# Designing a nanobody against an ArsR/SmtB family transcription factor

A protein surface rich in charged side chains is well solvated, so a binder must replace the polar contacts of any water it displaces. The site considered here, on an ArsR/SmtB family transcription factor from the Terrabacteria group, poses that problem: its helices and loops mix acidic and basic residues with only a few nonpolar ones.

Target sequence: MVTDDVFAVIAEATRRDILVSLRKGDKAVGELVQELEASQPTISKHLKVLPEADLVSMRAQGQKRYYTLNPKPLAGVASWLETFDVAS

Starting nanobody: EVQLVESGGGLVQPGGSLRLSCTASGMTSGIIAMGWYRQAPGNQRELAATIFFGGRTNYADSVKGRFTISRDKNTVYLQMNSLKPEDTAVYYCHLRLDLGIYDYPDYWGQGTQVTVSS

Everything said here about structures and binding was computed, not measured. Numbering is sequential along each chain and follows no antibody scheme. All changes were made in the nanobody, and each mutant was compared with the reference, the best design up to that point.

(1) F52->P + R96->K. F52 in CDR2 lay against target D17, L36 and E37, while R96 in CDR3 formed a salt bridge with target E37 and a hydrogen bond to the E35 backbone. The computed call was far worse. No reliable binding position emerged, perhaps because proline lacks the aromatic face and lysine the branched hydrogen-bonding tip. The starting design remained the reference.

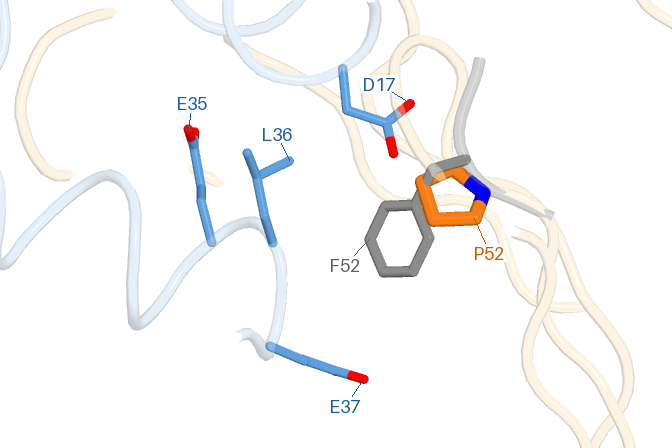
F52->P laid onto the earlier pose, with the old side chain gray, the new one orange and target D17, E35, L36 and E37 blue. Each close-up shows one of several predicted models, with close polar atoms joined by dashes; only those that persist from model to model count as bonds in the text.

(2) I32->L + I101->S + Y102->H. I32 in CDR1 touched target E35; in CDR3, I101 had no steady contact and Y102 grazed target E31. The predicted change in binding was an increase, and this mutant became the reference. L32 reached target V20 and S21 as well as E35, H102 hydrogen-bonded to target E31, and S101 stayed unengaged. Elsewhere, S29 gained a hydrogen bond to target K24, and R56 met target A13 and T14. Broader packing and better polar pairing may have helped, though no change was isolated.

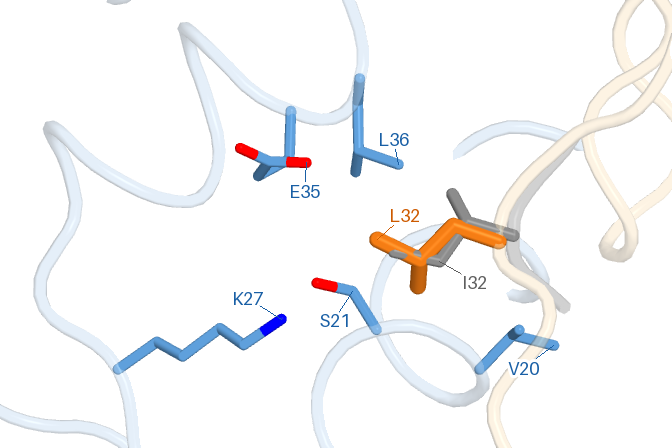
I32->L beside target V20, S21 and E35.

(3) F52->S + F53->T + G54->L. F52 covered target D17, L36 and E37, F53 brushed target D17 and V20, and the G54 backbone hydrogen-bonded to target R16 and D17. Predicted affinity trailed far behind that of the reference. The complex could not be modelled with confidence; losing the rings while crowding a close backbone contact may have been responsible.

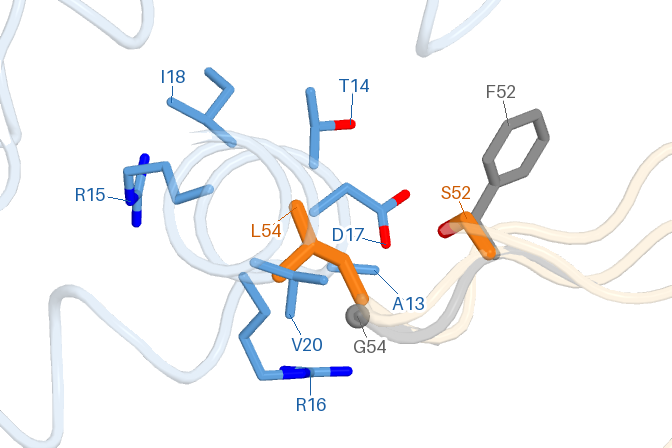
F52->S + G54->L laid onto the earlier pose near target R16, D17 and V20.

(4) I31->V + D98->Y. I31 made a backbone hydrogen bond to target R23, and D98 rested on target K24 while pairing with K27. Binding afterward was predicted to be much weaker, with no dependable pose. Since valine keeps the same backbone, the lost acid seemed the likelier cause.

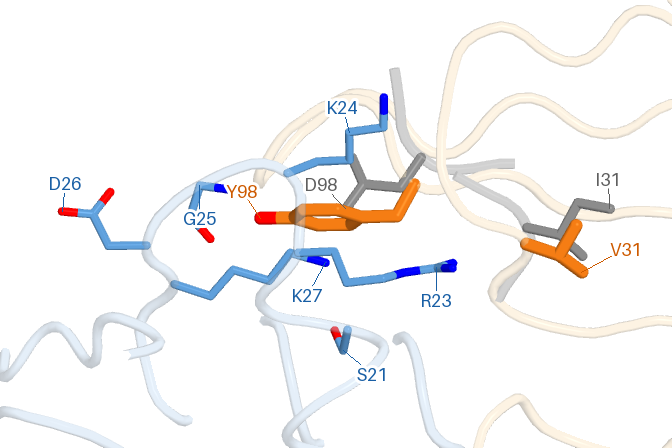
I31->V + D98->Y laid onto the earlier pose near target R23, K24 and K27.

(5) F52->Y + Y104->N. F52 contacted target D17, L36 and E37; Y104 lay along target K27 and E35 and hydrogen-bonded to E31. When modelled, the pair hurt binding greatly and left the nanobody's placement uncertain. The added hydroxyl may have fitted poorly, or asparagine may have been too small to replace a ring.

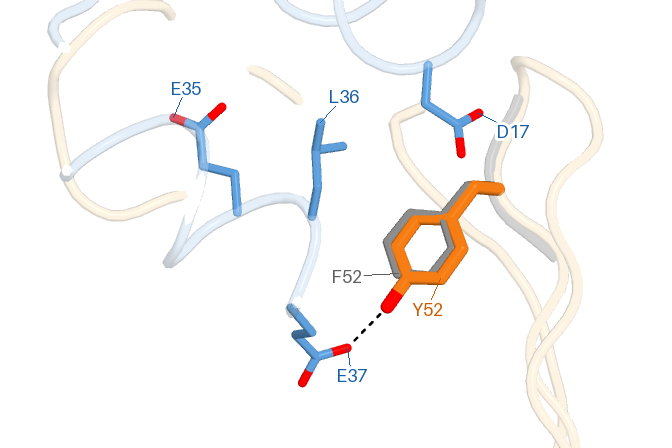
F52->Y beside target D17, L36 and E37.

(6) F52->A + D98->F + H102->F. F52 sat against target D17, L36 and E37, D98 paired with target K27, and H102 hydrogen-bonded to target E31. The prediction came out far worse, without a trustworthy complex. Phenylalanine can supply neither polar interaction, and alanine probably left a gap.

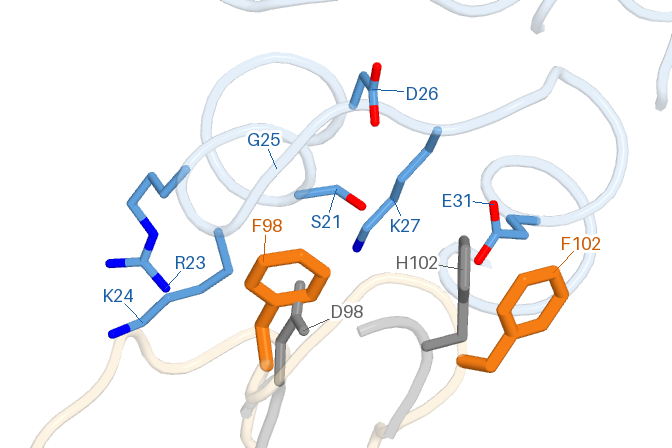
D98->F + H102->F laid onto the earlier pose near target K24, K27 and E31.

(7) I31->L + L32->I + R96->I. The I31 backbone bonded to target R23, L32 touched target V20, S21 and E35, and R96 paired with target E37. Computed binding showed a large decrease, and no clear pose formed. Because the starting design had accommodated I32, the missing salt bridge was a more plausible explanation.

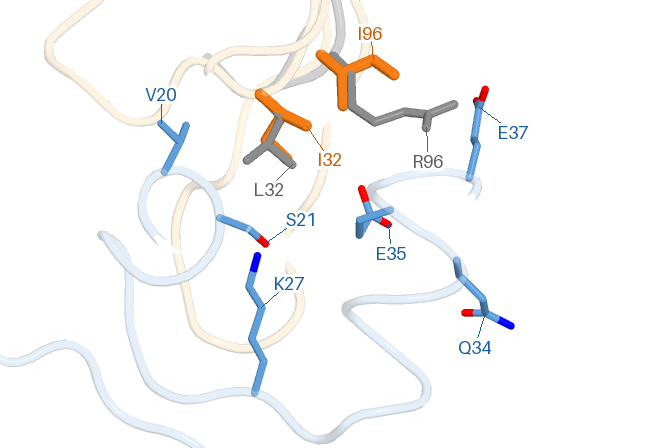
L32->I + R96->I laid onto the earlier pose near target V20, S21, E35 and E37.

(8) S29->R + G30->S + Y104->R. S29 hydrogen-bonded to target R23 and K24, which G30 only skimmed, and Y104 engaged target K27, E31 and E35. The expected affinity fell far short of the reference's. The new contacts could not be established, but arginines introduced near target R23, K24 and K27 may have been repelled.

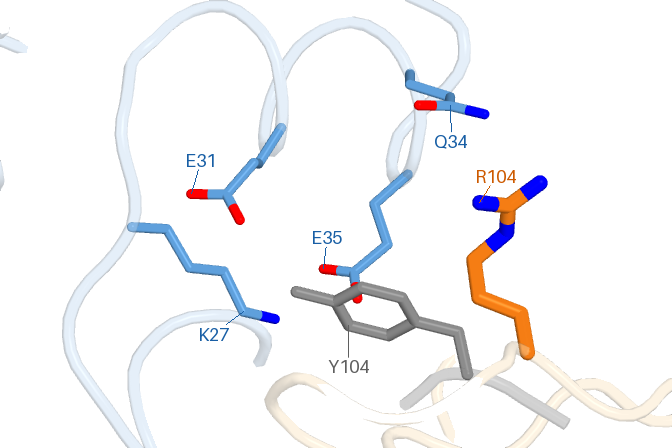
Y104->R beside target K27, E31, Q34 and E35.

(9) G54->K + R96->E + D98->E. The G54 backbone bonded to target R16 and D17, while R96 and D98 paired with target E37 and K27, respectively. Modelled binding became much weaker, and no convincing arrangement appeared. The charge reversal would have set an acid against target E37, although either other change could also have contributed.

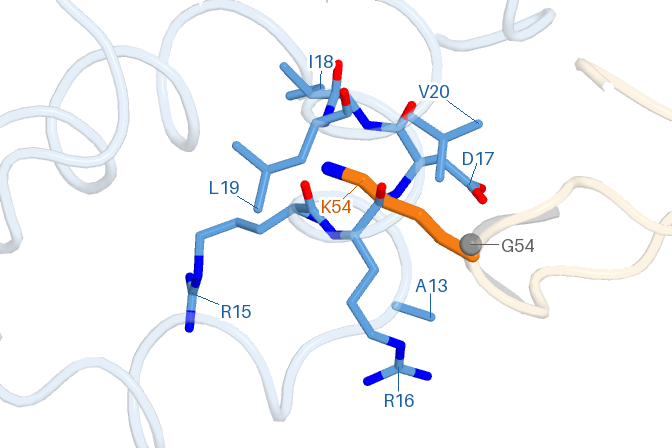
G54->K laid onto the earlier pose near target R16, D17 and V20.

(10) G54->H + D98->F + G100->K. G54 bonded through its backbone to target R16 and D17, D98 contacted target K24 and K27, and G100 lightly touched target K24. These changes were predicted to hurt binding severely, yielding no reliable pose. Removing an acid and adding a base beside the target's lysines probably spoiled the charge match, and histidine may have crowded CDR2.

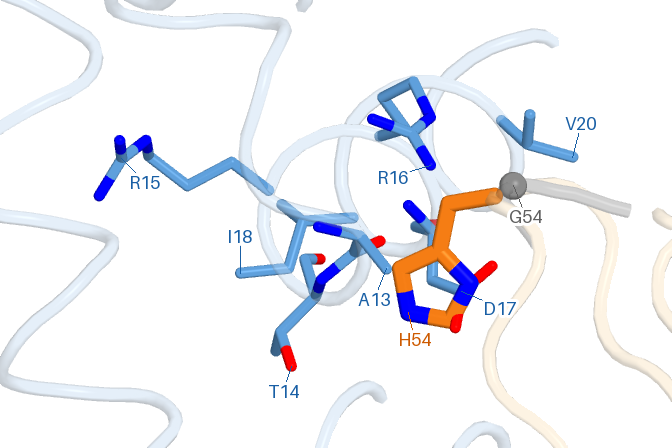
G54->H laid onto the earlier pose near target R16, D17 and V20.

(11) R56->P + R96->G. R56 touched target A13 and T14, paired with D17 and hydrogen-bonded to the L36 backbone; R96 paired with target E37. The computed verdict was far worse. The nanobody had no well-defined position, plausibly because the target's acids had lost their positive partners.

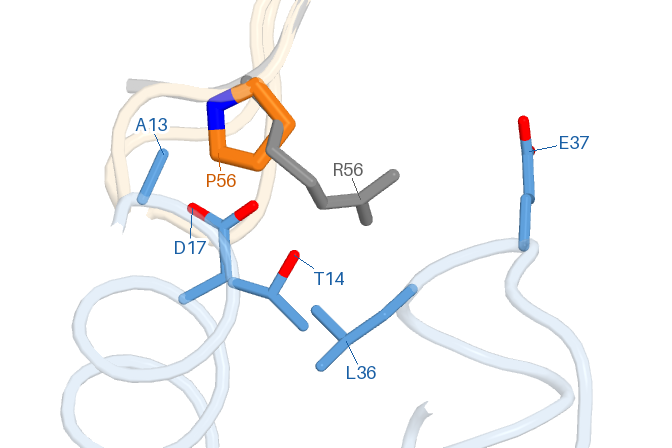
R56->P laid onto the earlier pose near target D17, L36 and E37.

(12) S29->D + P105->V. S29 hydrogen-bonded to target K24 and, through its backbone, to R23, whereas P105 in CDR3 had no lasting contact. Predicted binding showed a large increase, making this mutant the reference. D29 only grazed target K24, and V105 had no steady partner. R96 gained a hydrogen bond to the backbone of target Q34 and Y104 settled against that residue, while L32 lost target V20 and R56 lost target A13 and T14. The changed residues' own contacts did not explain the gain. An acid near basic residues, or a CDR3 freed from proline's constraint, might have contributed.

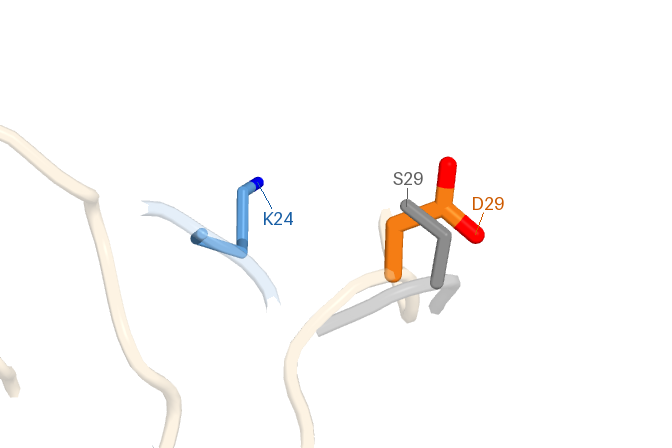
S29->D beside target K24.

(13) R56->L + D98->E. R56 engaged target D17 and the L36 backbone; D98 contacted target K24 and K27 but sat near the like-charged E35. Computed affinity lay far below that of the reference, and the pose was unresolved. Leucine cannot form a salt bridge, and the longer glutamate may have misplaced its charge.

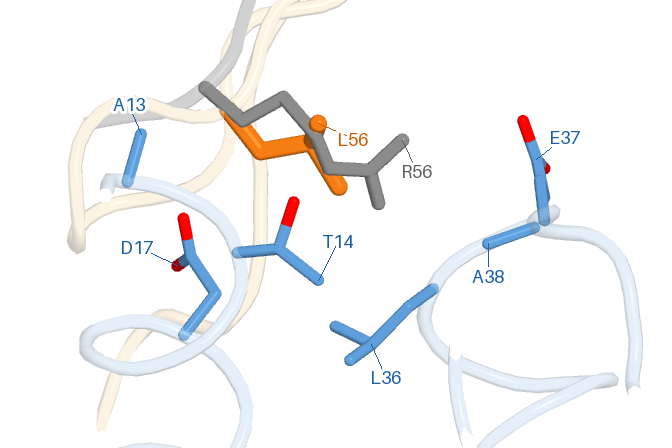
R56->L beside target D17, L36 and E37.

(14) L32->Q + R56->M + D98->Q. L32 rested on target S21 and E35, while R56 and D98 paired with target D17 and K27. Binding was expected to be much weaker after these changes. In a shifted pose, Q32 hydrogen-bonded to target E35, M56 touched target T14 and L36 with a backbone bond to D17, and Q98 hydrogen-bonded to target S21 and K24. F52 lost target E37, and R96 lost its bonds to the backbone of target Q34 and E35. Neutral hydrogen bonds apparently could not make up for the salt bridges and other lost contacts.

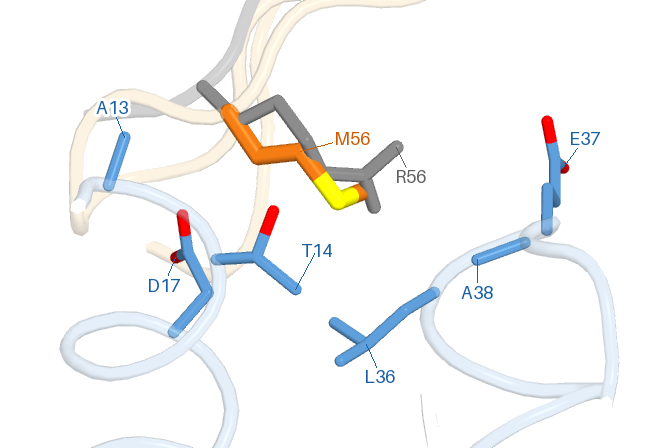
R56->M beside target T14, D17 and L36.

(15) F53->Y + H102->Y. F53 had marginal contact with target D17 and V20; H102 hydrogen-bonded to target E31 and touched Y66. In the prediction, the pair hurt binding badly and gave no credible complex. The starting design had accommodated Y102, so the new hydroxyl at position 53 may have shared responsibility with the loss of histidine.

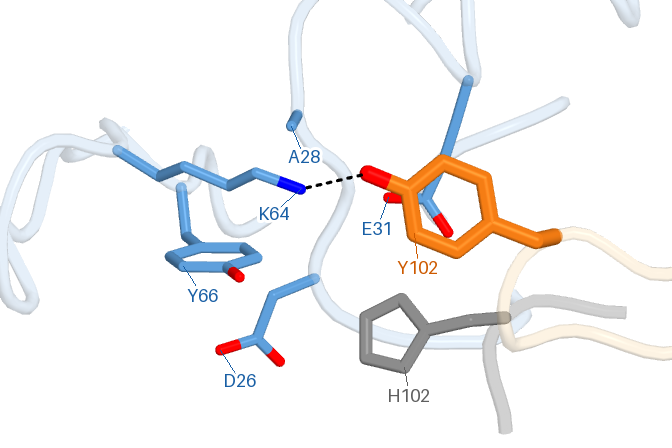
H102->Y beside target E31 and Y66.

(16) L32->G + R96->M. L32 lay against target S21 and E35, and R96 engaged target E37 and the backbone of Q34 and E35. The modelled result was far worse, with no secure placement. Glycine presumably gave up the packing, and methionine offered length without arginine's charge or hydrogen-bond donors.

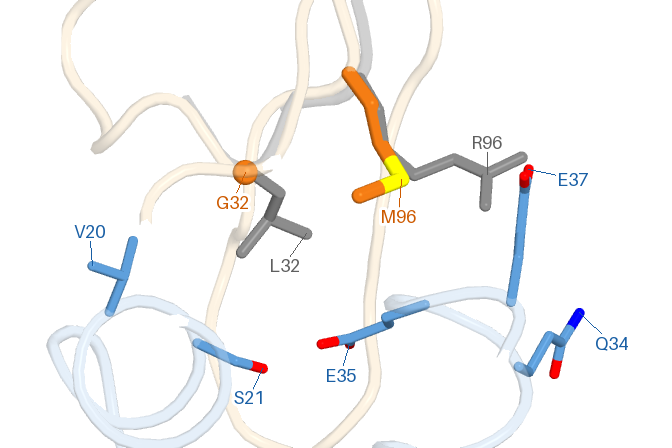
L32->G + R96->M laid onto the earlier pose near target S21, Q34, E35 and E37.

The best design was mutant 12, carrying I32->L + I101->S + Y102->H together with S29->D + P105->V. It was predicted to bind far better than the start, with moderate confidence in its interface.

Final nanobody: EVQLVESGGGLVQPGGSLRLSCTASGMTDGILAMGWYRQAPGNQRELAATIFFGGRTNYADSVKGRFTISRDKNTVYLQMNSLKPEDTAVYYCHLRLDLGSHDYVDYWGQGTQVTVSS

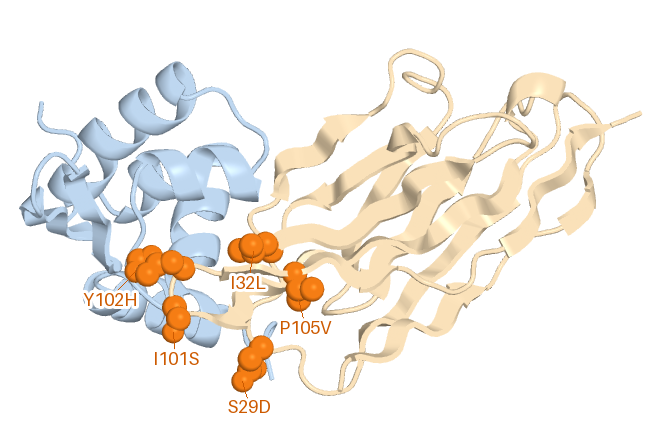
The final complex, with the target pale blue, the nanobody pale orange and side chains differing from the start as orange spheres.

For this target, the predictions favored a binder that matched the surface charges: R56 against target D17, R96 against target E37, and D98 against target K27. Around these, they favored an aromatic F52 over target L36, glycines at 54 and 55 bonding through their backbones to target D17, an aliphatic L32 at target S21 and E35, a hydrogen-bonding H102 at target E31, and the Y104 ring along target Q34 and E35. The gains came from changes that left the salt bridges and CDR2 intact, including an acid at 29 paired with valine at 105. Because changes always came in groups, each preference remains an inference, but the predictions consistently disfavored mutants that replaced F52 or Y104, added a side chain at G54, or altered R56, R96 or D98, even when the charge was kept.